# Mutating a minibinder against Pseudomonas integrase

Target, an integrase from Pseudomonas: MYTLSPLPAQEAIASLKGLFKGKGQLLTLAETCIGQRDELMLHDMPRLLERAHVSPLHLLPVQLSRHGSQAGTCFLRWRRVDRSAMGTATWQAQLLAGHTPDALVPTLHRLEQQRLLFNAKISLLHAIAQLAQSTASKLDVAERTYQKRLSAIVSEAQ

Starting binder: DEDEEDEVMELLLLALERLESGGVPDPEAFQKFVKAVRKAAGNDGFDDDDDDDDDALAALAAEIQ

Backbone model:
């Protein structure tokens, strides 16, 4: 069913703010964030990698690549094609290198900005999901403890 | 502690909204902020791009001065 239009960012935030006030809402928030993270990794990440490898960027001795981590999350990371180095320092060295064509410098900068924002969005979605799941677990324990006390009170009154 | 977790969740949600609206003028500073909020929330850092952490904190400290 495609009856809902995409919400403006303000309305989306208001909707998300309501989602963390109870256990069920927190679990829904976690599931939503995991789904959005997976969509980014499956669809947006390959598109950004493709843009980072178009001519003449593919001739540079550095490339943007996917970097897997625990829990099935992937990030974007720069690395040398010869596999001698990786990380932000690799991008910095390439940007500053005299052999890097002047015409590519703005493009390399834009790609780094996109990498940083993509990784930040992945990190945020993961963090929100983890915190929501942890908080839902704590609410569940608190409710079970409360019900245990209420049961004891009723038994003592009888 | 419970107040801190609620504040952290609010910060994470606001950061996500900011990203989705395209209103992040400094992506490097934003990533450092997100990492700091995650650490305050008790999230593990192993599911993140670790090679930027020390460089990010040094760069942020220099910009603040």
């Amino acid at each position: 069913m495609y009856t809902l239009s995409p919400l403006p960012a303000q309305e989306a935030i208001a909707s998300l703010k309501g989602l963390f006030k109870g256990k069920g809402q927190l679990l829904t928030l976690a599931e939503t964030c995991i789904g959005q993270r997976d969509e980014l990794m499956l669809h947006d990440m390959p598109r950004l990698l493709e843009r980072a490898h178009v001519s003449p960027l593919h001739l540079l001795p550095v490339q943007l690549s996917r970097h897997g981590s625990q829990a099935g999350t992937c990030f974007l990371r720069w690395r040398r094609v010869d596999r001698s180095a990786m990380g932000t320092a690799t991008w910095q060295a390439q940007l500053l290198a005299g052999h890097t064509p002047d015409a590519l410098v703005p493009t390399l900068h834009r790609l780094e900005q996109q990498r940083l924002l993509f990784n930040a969005k992945i990190s945020l979605l993961h963090a929100i999901a983890q915190l929501a799941q942890s908080t839902a677990s704590k609410l569940d324990v608190a409710e079970r403890t409360y019900q245990k006390r209420l049961s004891a009170i009723v038994s003592e009154a009888q | 502690d419970e107040d801190e977790e609620d504040e952290v969740m609010e910060l994470l949600l606001l950061a996500l909204e900011r990203l989705e609206s395209g209103g992040v003028p400094d992506p490097e500073a934003f990533q450092k902020f997100v990492k700091a909020v995650r650490k305050a929330a008790g999230n593990d850092g192993f599911d993140d791009d670790d090679d930027d952490d020390d460089d990010a904190l040094a760069a942020l400290a220099a910009e603040i001065q």

All structures and outcomes described here were computed predictions, unverified by measurement.

## Gln10 and Val27

For the binder with glutamate 10 to glutamine and proline 27 to valine, predicted affinity held steady. Val27 lay against target Gln113, Leu116 and Leu117, while Gln10 found no lasting partner. The starting design, which could not be placed reliably, remained the running best.

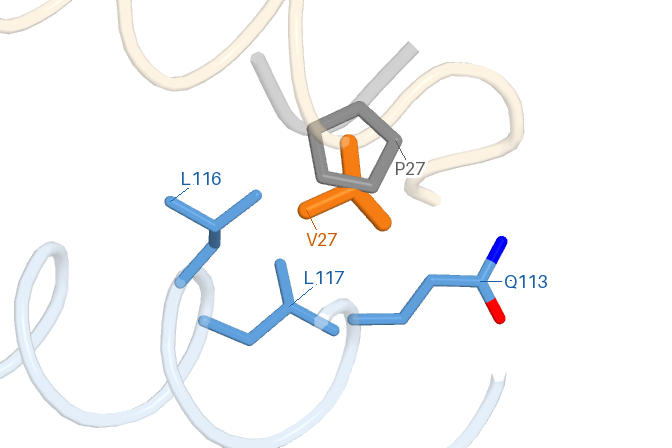
Proline 27 to valine beside target Gln113, Leu116 and Leu117, with the old side chain gray, the new orange and the target blue. The close-ups each come from a single predicted structure, whose polar contacts are dashed; the text counts only contacts that most of the models share.

## Asn20 and Thr46

Glutamate 20 to asparagine with phenylalanine 46 to threonine was predicted to match the running best. Asn20 hydrogen-bonded to target Lys121, and Thr46 made no consistent contact. Neither was kept.

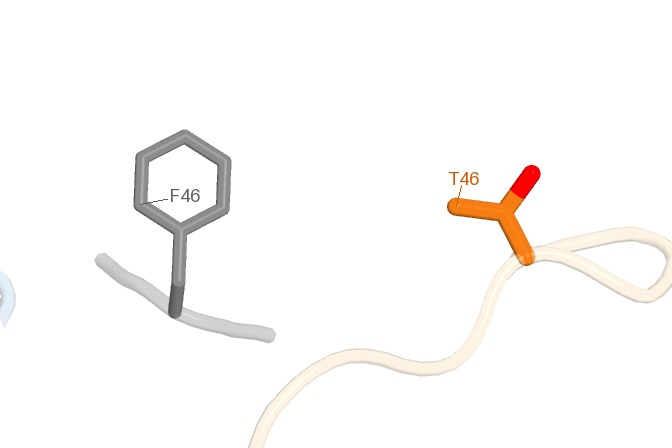
Phenylalanine 46 to threonine, with the old binder overlaid on the new pose.

## Ser47 and Asn48

Aspartate 47 to serine with aspartate 48 to asparagine probably made no real difference to modelled affinity. The binder's placement stayed uncertain without these loop charges, and both aspartates were retained.

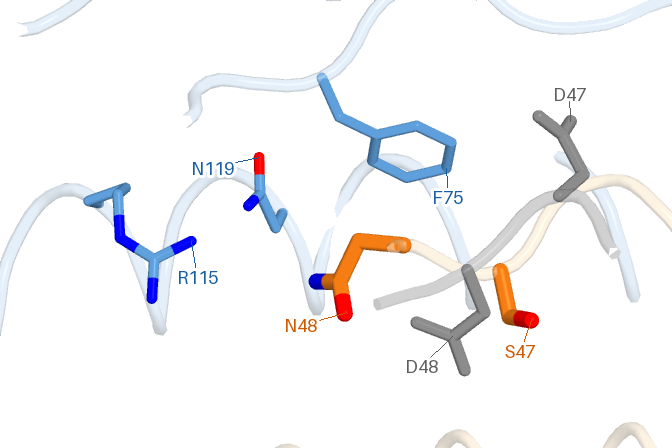
Aspartate 47 to serine and aspartate 48 to asparagine near target Phe75, Arg115 and Asn119, with the old binder overlaid.

## Leu17

With glutamate 17 to leucine, predicted affinity improved. The binder now adopted a defined pose, with Leu17 of its first helix against target Ala9. That nonpolar surface probably suited leucine better than a carboxylate, which is costly to remove from water. This design became the running best.

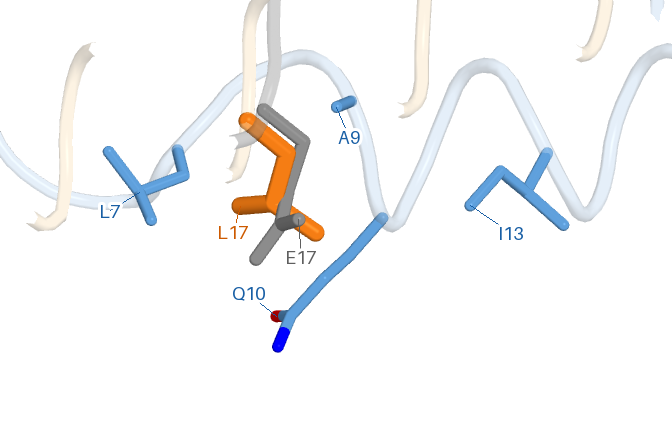
Glutamate 17 to leucine near target Leu7, Ala9 and Ile13.

## Gly41

Alanine 41 to glycine was predicted to underperform the running best and was discarded. Ala41, in the second helix, had touched target Ala127; the variant lacked a reliable pose. Glycine removed a methyl group and may also have loosened the helix.

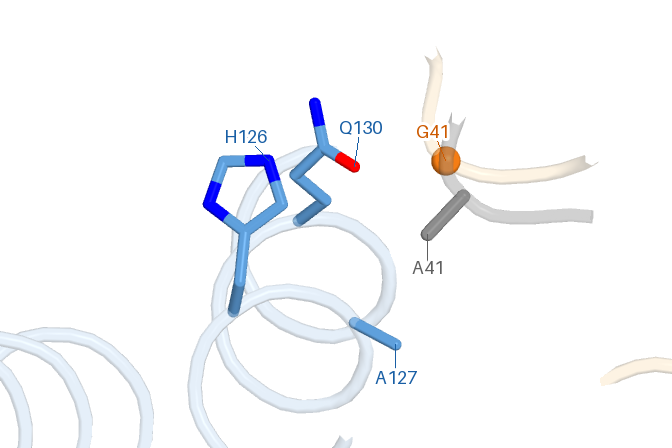
Alanine 41 to glycine near target His126, Ala127 and Gln130.

## Met5 and Asn49

Glutamate 5 to methionine with aspartate 49 to asparagine brought a probable loss in computed affinity. Glu5 had formed a salt bridge with target Lys138, whereas Asp49 only grazed target Thr88. Losing that bridge might explain why placement became uncertain, although the mutations were not tested separately. Both were dropped.

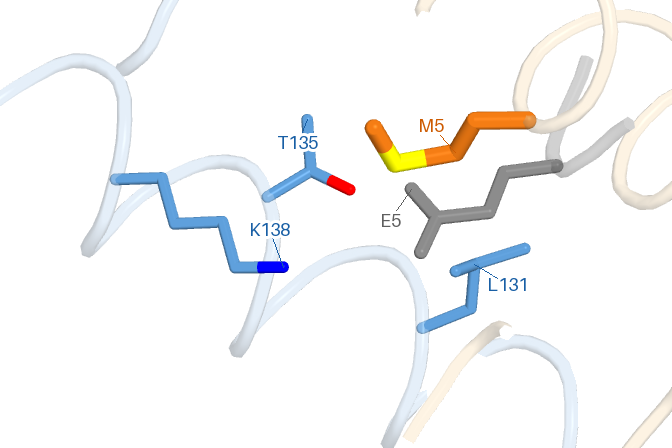
Glutamate 5 to methionine near target Leu131, Thr135 and Lys138.

## Val12 and Lys15

For leucine 12 to valine with alanine 15 to lysine, predicted affinity declined sharply. Leu12 had rested against target Ala127 and Ile128, and Ala15 against target Leu124. Shortening one side chain and adding a charge nearby plausibly disrupted this hydrophobic patch. No dependable pose remained, and the pair was rejected.

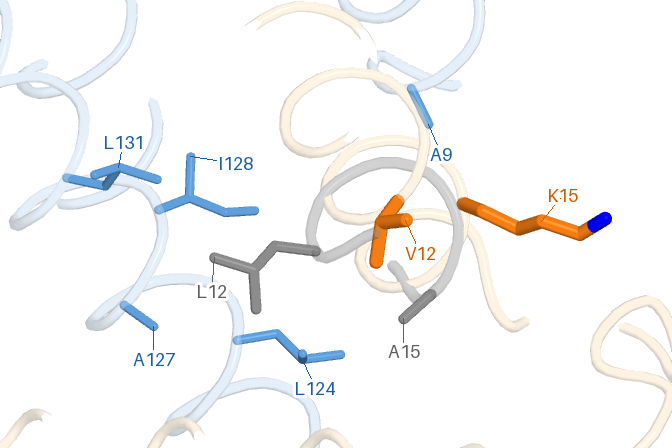
Leucine 12 to valine and alanine 15 to lysine, overlaid on the earlier pose near target Leu124, Ala127 and Ile128.

## Phe14 and Gln16

Leucine 14 to phenylalanine with leucine 16 to glutamine fell far below the running best in the predictions and was discarded. Leu14 had contacted target Ile13, and Leu16 target Leu124 and Ile128. The variant could not be positioned reliably, perhaps because of the ring's bulk, the amide's polarity or both.

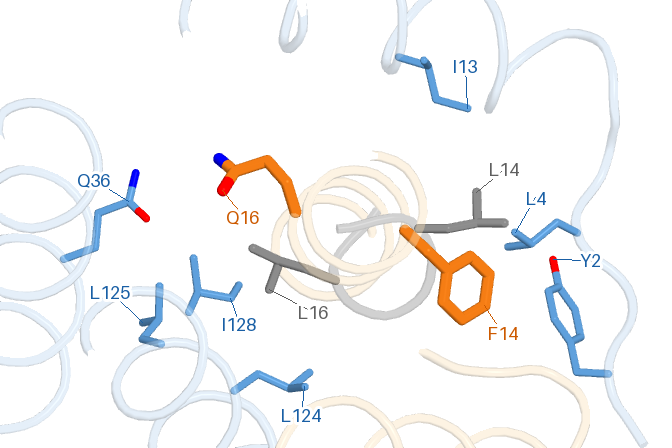
Leucine 14 to phenylalanine and leucine 16 to glutamine near target Ile13, Leu124 and Ile128.

## Val13 and Phe31

Leucine 13 to valine with glutamine 31 to phenylalanine probably left modelled affinity unchanged. Val13 preserved contact with target Leu16 and Ile128. Gln31 had leaned on target Leu116, but Phe31 merely brushed that area. The pose shifted, and binder Asp48 lost its hydrogen bond to target Thr88. The running best stood.

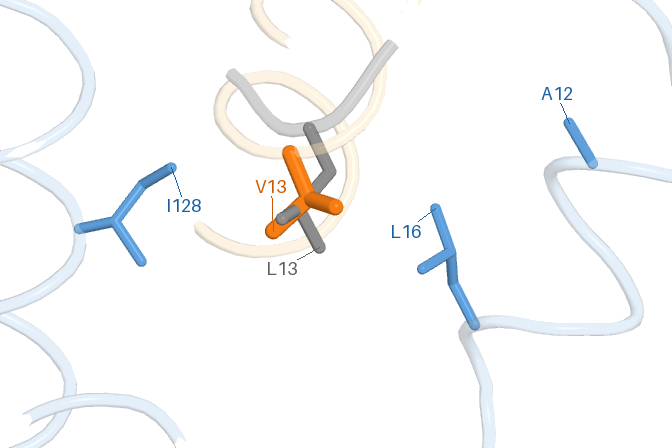
Leucine 13 to valine near target Ala12, Leu16 and Ile128.

## Asp20 and Val38

With glutamate 20 to aspartate and arginine 38 to valine, predicted affinity improved greatly. Asp20 formed a salt bridge with target Lys121, which Glu20 had scarcely reached. In the second helix, Val38 replaced arginine's hydrogen bond to target Ser123 with packing against Ser123 and Ala127.

The binder also shifted: its Leu16, Val24 and Pro27 gained contacts with target Lys121, Leu117 and Gln113, respectively, while its Leu19 and Asn43 gave up others. Shorter side chains may have let the helices seat better, but neither mutation could be credited alone. Both entered the running best.

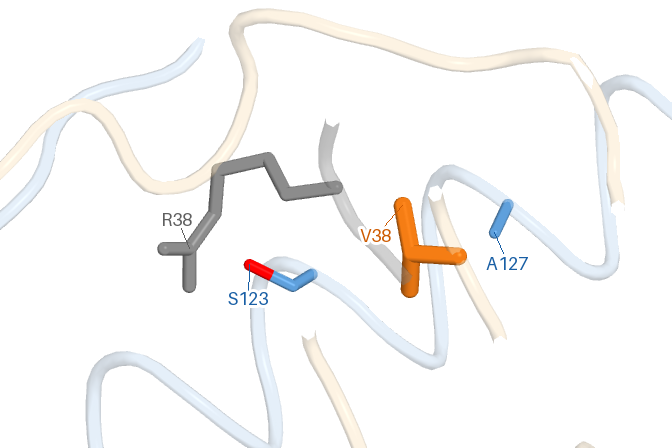
Arginine 38 to valine near target Ser123 and Ala127, with the old binder overlaid on the new pose.

## Ser10 and Glu20

Glutamate 10 to serine with aspartate 20 to glutamate was predicted to match the running best and was not kept. Ser10 traded a glancing contact with target Leu16 for a hydrogen bond to target Lys17, while binder Leu13 also lost contact with target Leu16. Glu20 maintained the salt bridge, suggesting that either acid could serve in this pose.

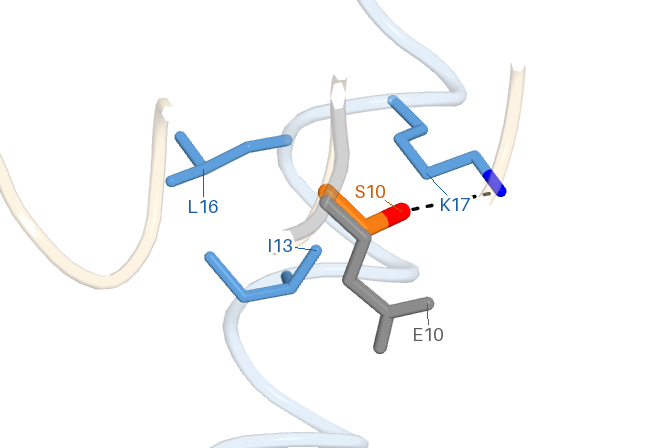
Glutamate 10 to serine near target Ile13, Leu16 and Lys17.

## Asp5 and Asp45

Glutamate 5 to aspartate with glycine 45 to aspartate gave a probable gain in computed affinity. Asp5 kept the bridge to target Lys138 and added packing against Leu131. In the loop, where Gly45 had lacked a stable partner, Asp45 hydrogen-bonded to target Ser69 and Thr73, made a backbone hydrogen bond with Ser123, and touched Ala71 and His126. Binder Asp47 also gained a salt bridge to target Arg115. Anchoring the loop may have helped, and both mutations were carried forward.

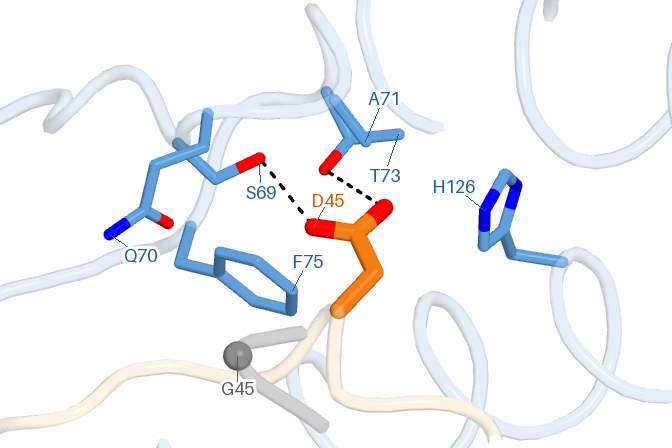
Glycine 45 to aspartate near target Ser69, Thr73 and His126.

## Phe12 and Tyr46

For leucine 12 to phenylalanine with phenylalanine 46 to tyrosine, predicted affinity declined. Phe12 added target Leu124 and Leu131 to leucine's contacts, while Tyr46, like Phe46, only skimmed target Phe75 and Ser123. Binder Asp45 lost its backbone hydrogen bond. These contacts did not clearly explain the decline, and the pair was dropped.

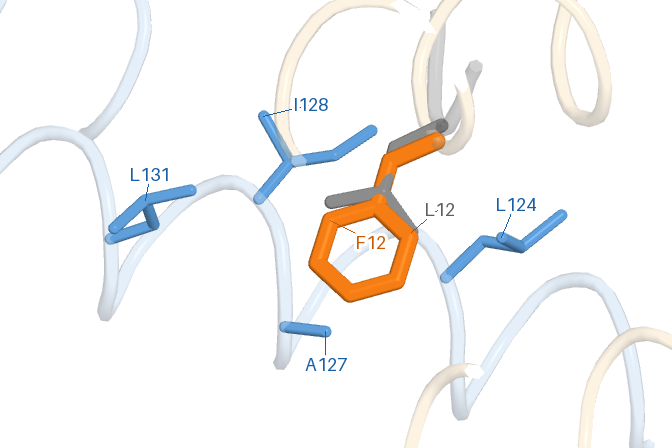
Leucine 12 to phenylalanine near target Leu124, Ala127, Ile128 and Leu131.

## Gln23 and Ser31

Glycine 23 to glutamine with glutamine 31 to serine was predicted to outperform the running best, and replaced it. Loop position 23 still had no steady partner, Ser31 touched target Leu116 as glutamine had, and binder Asp45 lost its backbone hydrogen bond here too. The contacts left the gain unexplained.

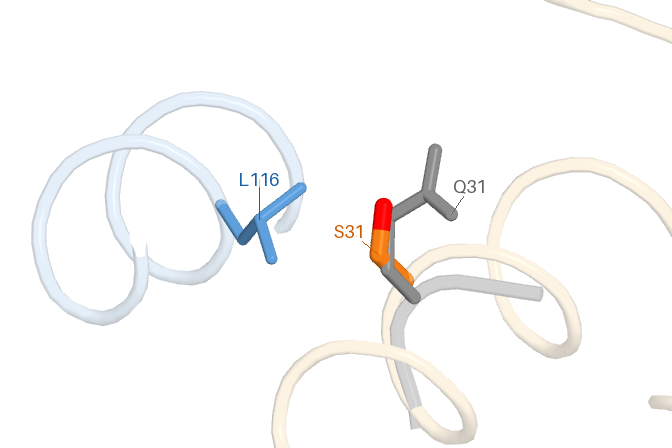
Glutamine 31 to serine beside target Leu116.

## Tyr9 and Met17

Methionine 9 to tyrosine with leucine 17 to methionine probably lowered modelled affinity. Met9 had nestled among target Leu16, Ile128, Leu131 and Ala132; Tyr9 retained only Leu16 and Leu131, and binder Asp5 and Val8 lost contact with the latter. Met17 reached target Ile13 as well as Ala9. A rigid ring may have fitted position 9 less well than flexible methionine. Neither mutation was kept.

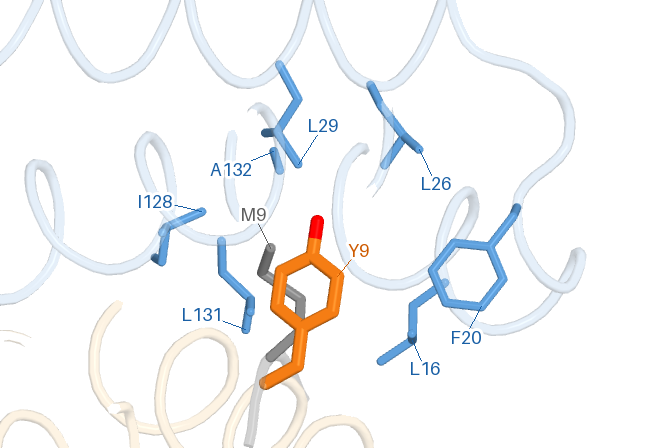
Methionine 9 to tyrosine near target Leu16, Ile128, Leu131 and Ala132.

## Met6 and Ile19

With aspartate 6 to methionine and leucine 19 to isoleucine, predicted affinity held steady. Met6 exchanged a salt bridge to target Lys21 for packing against Phe20. Ile19 kept target Lys121 but swapped Leu117 for Ala120. Binder Pro27 gained contact with target Leu116, and binder Asp45 recovered its backbone hydrogen bond. Gains and losses apparently balanced, and the running best stood.

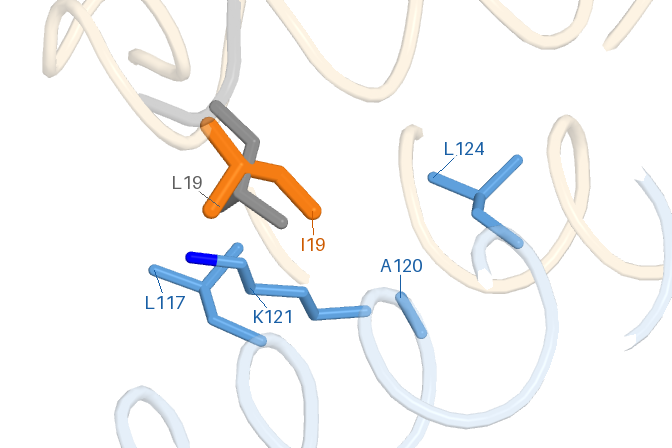
Leucine 19 to isoleucine near target Leu117, Ala120 and Lys121.

## The resulting binder

The best design overall was: DEDEDDEVMELLLLALLRLDSGQVPDPEAFSKFVKAVVKAAGNDDFDDDDDDDDDALAALAAEIQ

It carried Asp5, Leu17, Asp20, Gln23, Ser31, Val38 and Asp45, had a confidently modelled interface, and was predicted to bind far better than the start.

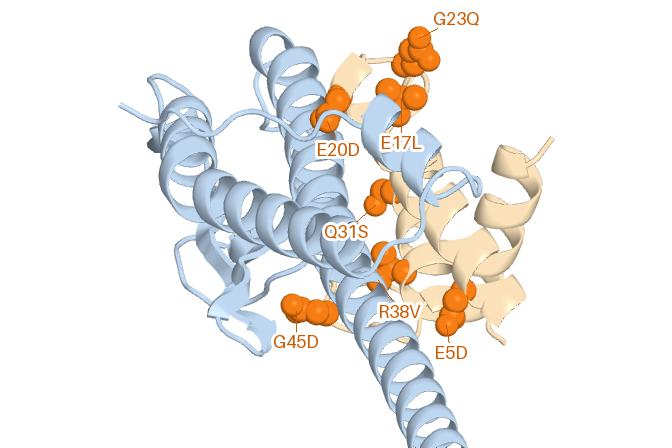
The final complex, with the target pale blue, the binder pale orange and the mutated side chains as orange spheres.

The predictions favored a nonpolar face on the binder's first helix: Met9, Leu12, Leu13, Ala15 and Leu16 covering the region around target Leu124 and Ile128, and Leu17 meeting target Ala9. On the second helix, Pro27, Phe30, Ser31, Val34 and Val38 supplied mostly compact side chains along the target from Gln113 to Ala127.

Around this core, they favored acids: binder positions 5 and 20 paired with target Lys138 and Lys121, position 45 with target Ser69 and Thr73, and positions 47 and 49 with the patch formed by target Arg77 and Arg115. They disfavored glutamate at binder position 17 and glycine at 41. Paired mutations also suggested avoiding a neutral residue at 5, aromatic rings at 9, 12 and 14, a shorter side chain at 12, and charged or polar groups at 15 and 16.